User: The target is a ChsH2 C-terminal OB-fold domain-containing protein from Mycobacteriales, possibly just one domain of it, and the binder is a nanobody.

Target sequence: MSMSSAEPALYQVDSRGVPILYGARDSTGFVSFPYQGAGSLLTGEDGTALRRVRLSGRGRIVARATVHRHPAGDIAVPFTVASIVLEEGPLVRGILAGAGYGAVGDNVRATTVAVPESGNTVCELRFEVVSEEGPR

Starting nanobody: QVKLEESGGGLVQAGGSLRLSCAASGRSFELLNFGWFRQTPGKERELVAAITALFGRTHYADSVKGRFTISRDNAKSTVYLQMNSLKPEDTAVYYCAAHDQFINEWYWGPGTQVTVSS

Structure prediction before any mutation:
Amino acid sequence: MSMSSAEPALYQVDSRGVPILYGARDSTGFVSFPYQGAGSLLTGEDGTALRRVRLSGRGRIVARATVHRHPAGDIAVPFTVASIVLEEGPLVRGILAGAGYGAVGDNVRATTVAVPESGNTVCELRFEVVSEEGPR
Amino acid sequence: QVKLEESGGGLVQAGGSLRLSCAASGRSFELLNFGWFRQTPGKERELVAAITALFGRTHYADSVKGRFTISRDNAKSTVYLQMNSLKPEDTAVYYCAAHDQFINEWYWGPGTQVTVSS
Repeated sequence: MSMSSAEPALYQVDSRGVPILYGARDSTGFVSFPYQGAGSLLTGEDGTALRRVRLSGRGRIVARATVHRHPAGDIAVPFTVASIVLEEGPLVRGILAGAGYGAVGDNVRATTVAVPESGNTVCELRFEVVSEEGPR
Repeated sequence: QVKLEESGGGLVQAGGSLRLSCAASGRSFELLNFGWFRQTPGKERELVAAITALFGRTHYADSVKGRFTISRDNAKSTVYLQMNSLKPEDTAVYYCAAHDQFINEWYWGPGTQVTVSS
């Protein structure tokens, strides 16, 4: 059974469950997330000028908040939502892997957690803290 | 609430160099994306170079690749555009722009004239 994205409009997953994020580069050169394929987002140009770009999935936490009550109940509380600036420029919001972890200034990468469903593996997007490379 | 002021424009001979500066005042300079844009009369502003918040990733228009370099100095709250090997077609008003993604707001400087004579 292949792995599937819990939110295919936002991200894809490969056969190993690694998230694949696409952004949109406009004619001004800035990148936004997610890629929608929508037309007329560009000033003074036709709506087909948006270019899809694959994002690295790496970024840095710039804000965070812990959610202690969640009426929908689809995610166990508490969980932490972060605002993350991606390397390519876009600001995104995502749930951190592990409640209470990740501080403003920490580097993160996109990852997934597997959610068991009958006969399927559904991958939910998370961001996990990464350490810098061990430069000498 | 970001204010931008460009400087460094002027008249230069083809093949010459100029360095533009964009001083930013306001909060959270390090979290802003910046760009240099240019405009000639009767045409729309076009991107010249962009640099992202935090990671400093850069993007250039094809027409300036290899000749222009954007950079930022977070300590001085200043963005630069180094322009080398200037051509008459680089003549334009150059604008510094900042983008605050948290509130989806753009801020623009008043512009500085660059004139490249042949």

Where is the binding site?

Reply: It spans target strand residues including F30, R60, V62, V85 and L91, and loop residues including T28, E87 and E88. Numbering runs sequentially along each chain, without an antibody scheme. Every structure here, and every gain, loss or tie, is computed rather than measured.

User: What does F55N do in the nanobody's CDR2?

Reply: Predicted binding is greatly reduced. The original ring lies against target G59, R60, V85, L86 and E87, whereas the variant cannot be placed reliably on the target. A small, polar asparagine probably cannot replace that broad packing surface.

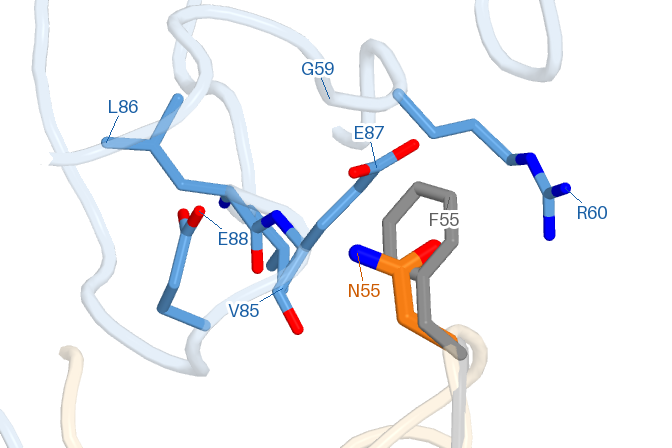
F55N laid onto the earlier design's pose near target G59, R60 and E87, with the old side chain gray, the new one orange and target residues blue. Here and below, any dashes link polar atoms that lie close in one sampled model; only those that persist from model to model count as bonds in the text.

User: What about H99K in CDR3?

Reply: It scores above the start and becomes the running best. The histidine has no consistent contact, while lysine reaches target F30, plausibly using its long hydrocarbon stem against the ring. Binder N33 also gains a hydrogen bond to the target G89 backbone, and binder W106 meets target T28. Meanwhile, binder F55 loses target V85, and binder Q101 loses its hydrogen bond to the target L91 backbone.

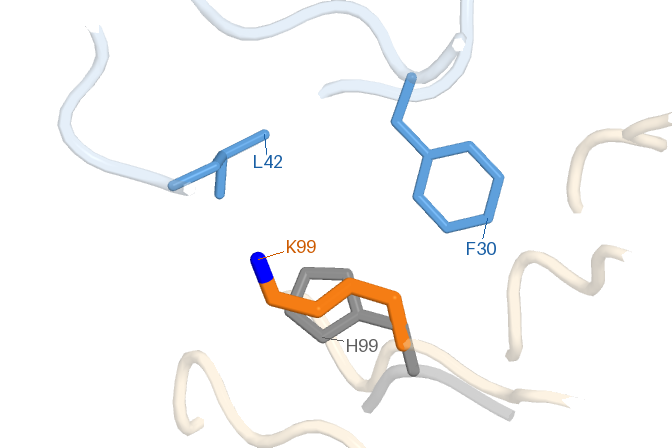
H99K beside target F30 and L42.

User: With K99 in place, how does F102W in CDR3 fare?

Reply: Predicted binding is reduced. Phenylalanine rests on target V62 and L91; tryptophan keeps both and adds target S83. The extra contact does not help, perhaps because the larger ring fits this hydrophobic patch less comfortably.

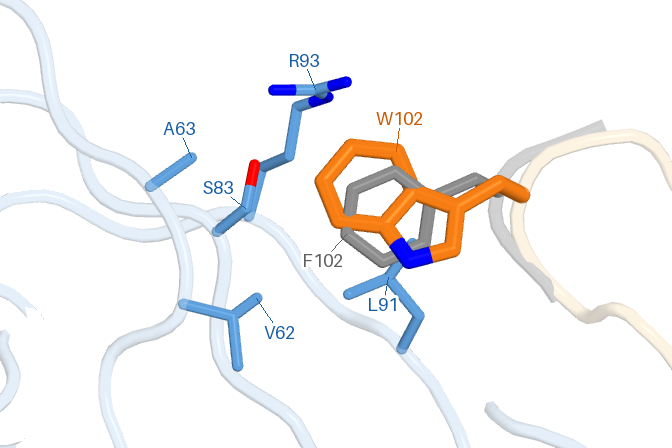
F102W with target V62, S83 and L91.

User: And L32Q in CDR1 together with W106F in CDR3?

Reply: The pair scores below the running best. Binder position 32 has no lasting target contact as either residue, and phenylalanine at 106 touches target T28 and F30 just as tryptophan does. A smaller ring or altered support for CDR1 could be responsible, but the two changes cannot be separated here.

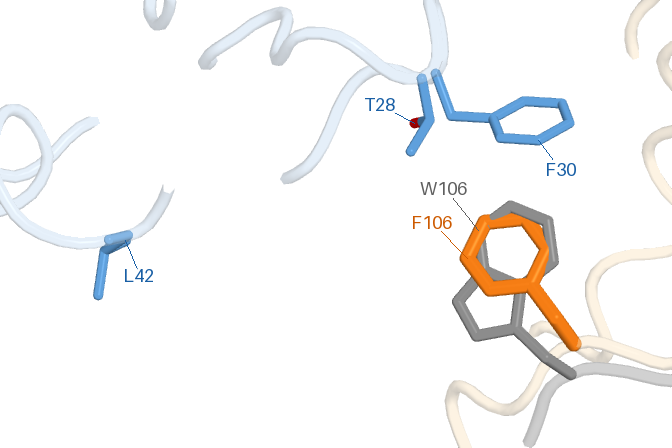
W106F near target T28 and F30.

User: What happens with Q101V in CDR3?

Reply: Predicted binding is essentially unchanged, so the running best keeps Q101. Glutamine only grazes target V31, G89, P90 and L91. Valine makes a hydrophobic contact with target V85, but binder K99 loses target F30, and those effects may cancel.

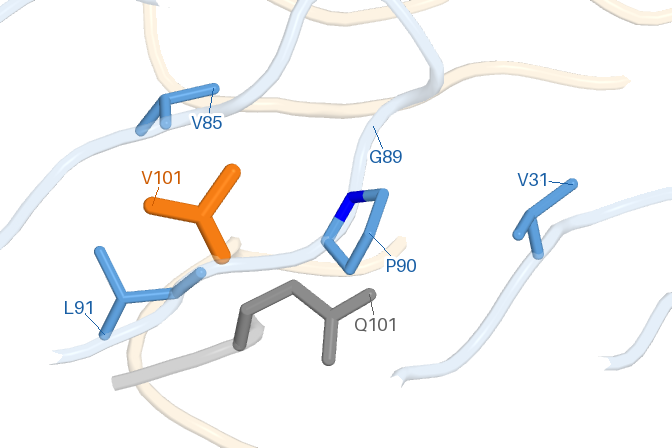
Q101V among target V85, G89, P90 and L91.

User: How does W106N compare?

Reply: This variant scores below the running best. Tryptophan covers target T28 and F30, while asparagine holds no steady contact. Binder Q101 regains its hydrogen bond to the target L91 backbone, but that apparently cannot make up for the missing aromatic surface.

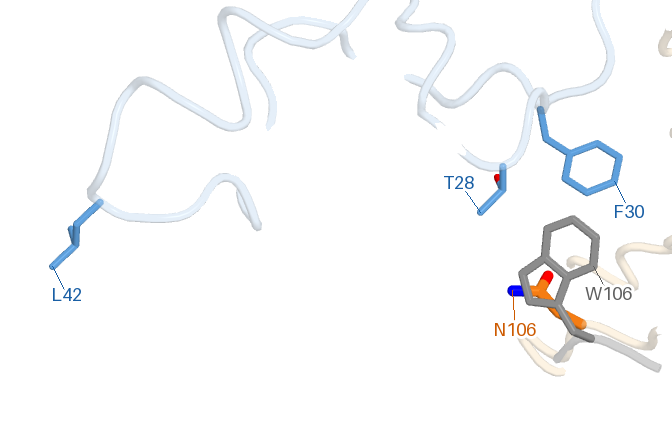
W106N alongside target T28 and F30.

User: What does Q101R do?

Reply: It scores far below the running best. Glutamine's light touch around target P90 and L91 gives way to a variant with no dependable pose. Since valine is tolerated, arginine's length or charge may be the problem beside this largely nonpolar stretch.

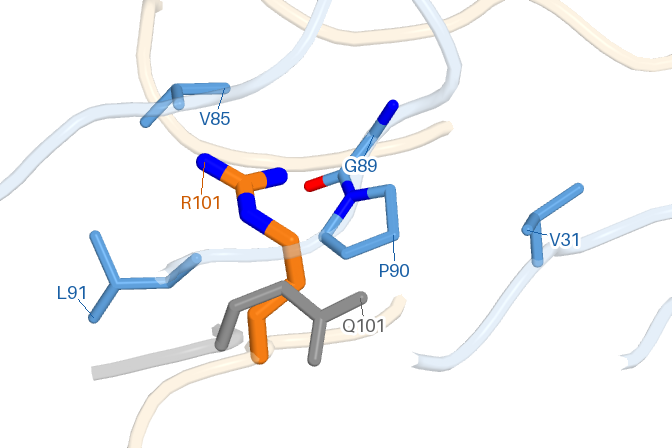
Q101R with target V85, G89, P90 and L91.

User: And F55W?

Reply: Predicted binding is reduced. Both rings lie on target G59, R60, L86 and E87, so the contacts do not explain the drop. Tryptophan does retain a pose, unlike asparagine, which suggests that the site accepts an aromatic ring but suits the shape of phenylalanine better.

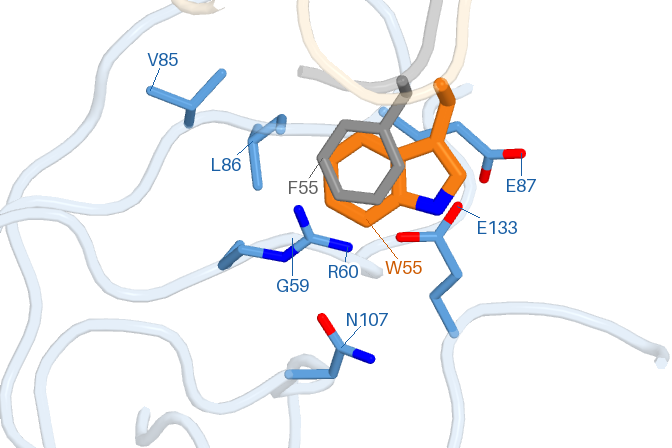
F55W against target G59, R60, L86 and E87.

User: How does F102L turn out?

Reply: The leucine variant scores below the running best. It keeps target L91 but loses target V62, whereas phenylalanine spans both. With tryptophan also scoring lower, size and shape seem to matter here as well as hydrophobicity.

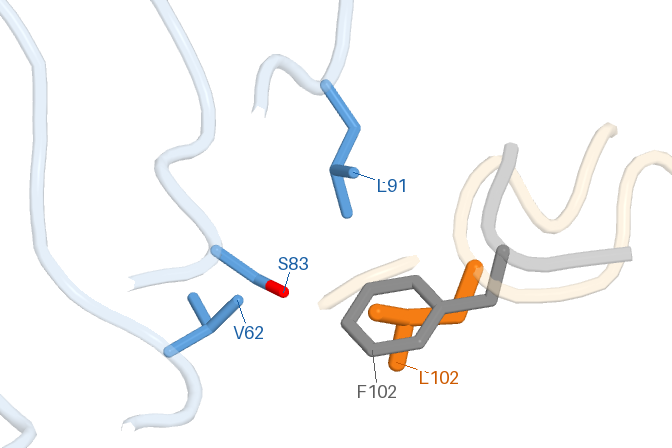
F102L near target V62 and L91.

User: What about T52L in CDR2?

Reply: Predicted binding is sharply reduced. Threonine nestles against target E88 and G89, and with leucine the docking becomes uncertain. This close approach to the target may leave no room for a longer side chain, and the change also removes a hydroxyl able to form hydrogen bonds.

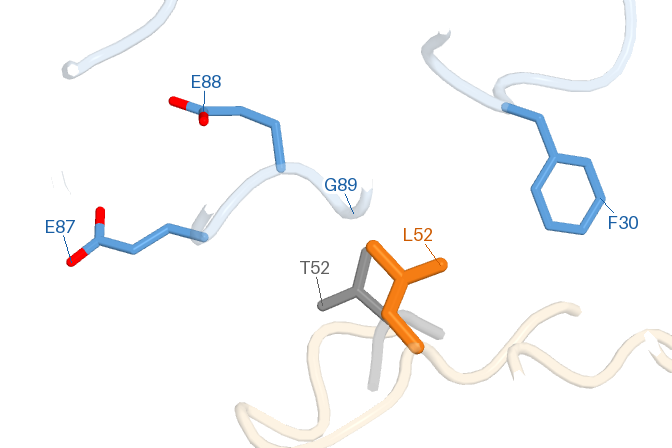
T52L beside target E87, E88 and G89.

User: And A53G, next along that loop?

Reply: It scores below the running best. Alanine just brushes target V85, and glycine has no stable contact. Binder F55 regains target V85 and binder Q101 bonds to the target L91 backbone, but binder N33 loses its hydrogen bond to target G89. Glycine's flexibility may let CDR2 settle less favorably.

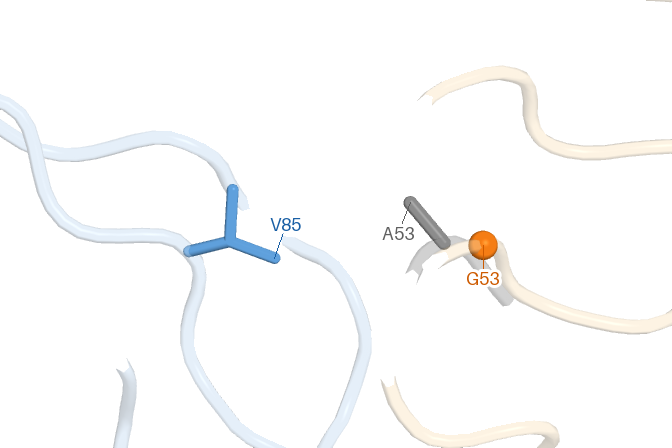
A53G next to target V85.

User: What is the effect of G35F in CDR1?

Reply: Predicted binding is reduced. Glycine scarcely meets target F30, while the new ring packs against it. Binder Q101 also reaches F30 and hydrogen-bonds to the target L91 backbone. However, binder N33 and A50 both lose F30, and N33 loses its bond to target G89. The added bulk seems to displace neighbors that already fit.

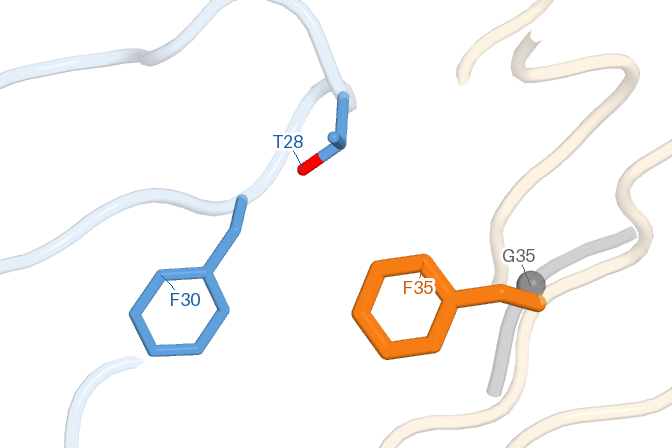
G35F with target T28 and F30.

User: How about F55D combined with K99V?

Reply: Together they score far below the running best. Binder F55 normally covers the patch around target G59 and R60, and binder K99 touches target F30; the variant has no trustworthy pose. Aspartate removes the ring and would put negative charge near target E87, a plausible cause given F55N, though K99V may contribute too.

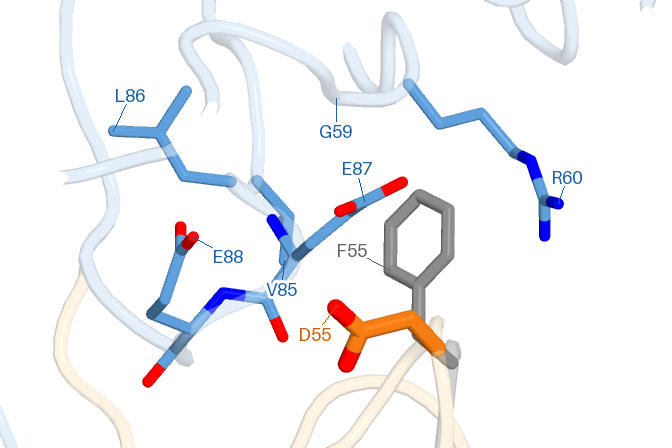
F55D laid onto the earlier design's pose near target G59, R60 and E87.

User: What does F34L do in CDR1?

Reply: Predicted binding is improved, and this becomes the running best, carrying L34 along with K99. Either side chain makes only glancing contact with target F30, and binder K99 loses its packing there, so the contacts do not account for the gain. Position 34 usually faces a nanobody's core, so an effect on how CDR1 sits is one possibility.

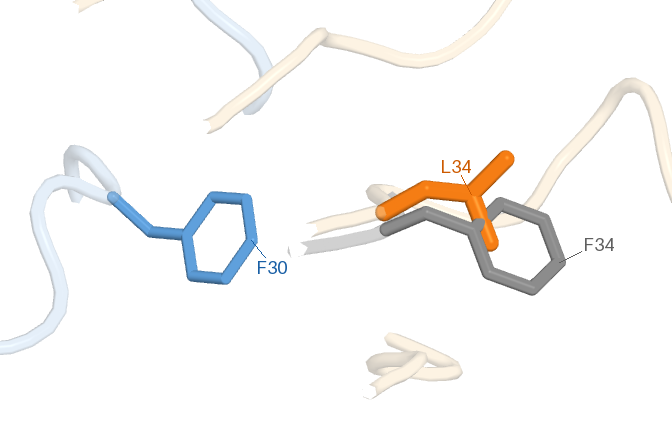
F34L near target F30.

User: On that background, what about Q101V with I103T in CDR3?

Reply: This variant scores above the running best and takes its place. Glutamine's hydrogen bond to the target G89 backbone is exchanged for valine packing on target V85 and L91, a good chemical match. Binder N33 now packs against target G89, and binder K99 returns to target F30. Position 103 has no steady contact before or after. Q101V alone was neutral on the earlier background, so the gain cannot be assigned to either change.

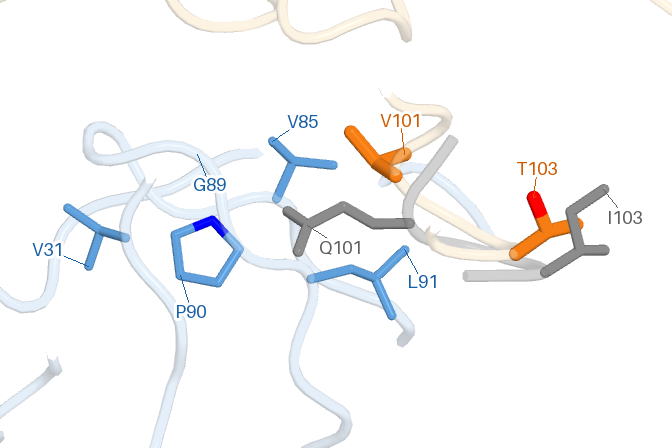
Q101V and I103T, with target V85, G89 and L91.

User: And F55L with R57K in CDR2?

Reply: Predicted binding is greatly reduced. Leucine keeps target G59 and E87 but loses target R60 and L86, while lysine preserves arginine's packing and salt bridge with target E87. Binder H59 also loses target G29, and binder V101 loses target L91. The shrunken footprint at 55 is a likely contributor, although neither change is tested alone.

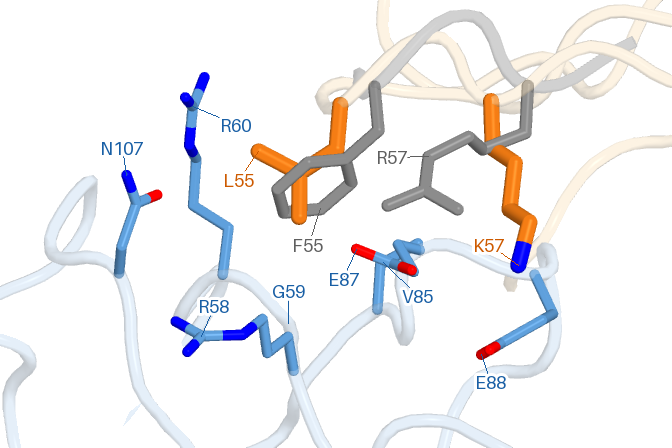
F55L and R57K around target G59, R60 and E87.

User: Which design is best overall?

Reply: The one carrying F34L, H99K, Q101V and I103T. It scores far above the start and has a confidently predicted interface.

Final sequence: QVKLEESGGGLVQAGGSLRLSCAASGRSFELLNLGWFRQTPGKERELVAAITALFGRTHYADSVKGRFTISRDNAKSTVYLQMNSLKPEDTAVYYCAAKDVFTNEWYWGPGTQVTVSS

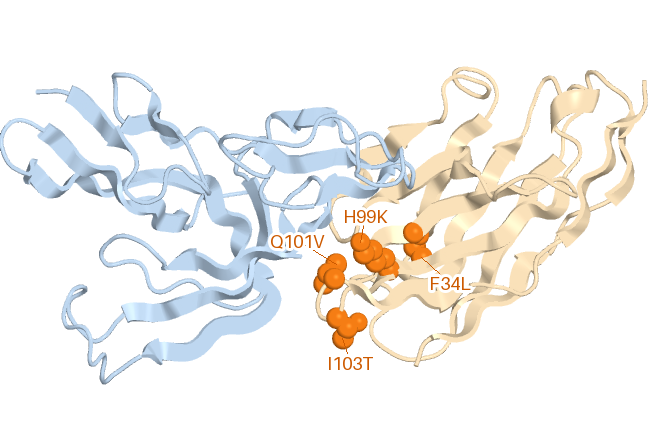
The whole final complex, with the target pale blue, the binder pale orange and side chains that differ from the start as orange spheres.

User: So what does this target want from a binder?

Reply: The predictions favor well-fitted aromatic side chains at three binder positions: phenylalanine at 55 over target G59, R60, L86 and E87; phenylalanine at 102 across target V62 and L91; and tryptophan at 106 on target T28 and F30. They also favor lysine at 99 beside target F30, and leucine at 34 for less clear reasons. Compact, hydrophobic V101 fits against target V85 and L91 in the best design, where it comes with T103.

Polar contacts complete the modelled interface. Binder N33 and T52 hydrogen-bond to the backbones of target G89 and E87 respectively, binder R57 forms a salt bridge with target E87, and binder H59 hydrogen-bonds to target R25. Binder L31, F37, L47, A50 and L54 supply further packing, though no variant changes them.

The predictions favor keeping G35, T52 and A53, and argue against bulk at 35 or 52, glycine at 53, arginine at 101, small polar residues at 55 or 106, and larger or smaller replacements for F55 and F102. An added contact is not enough here; the side chain has to fit without disturbing its neighbors.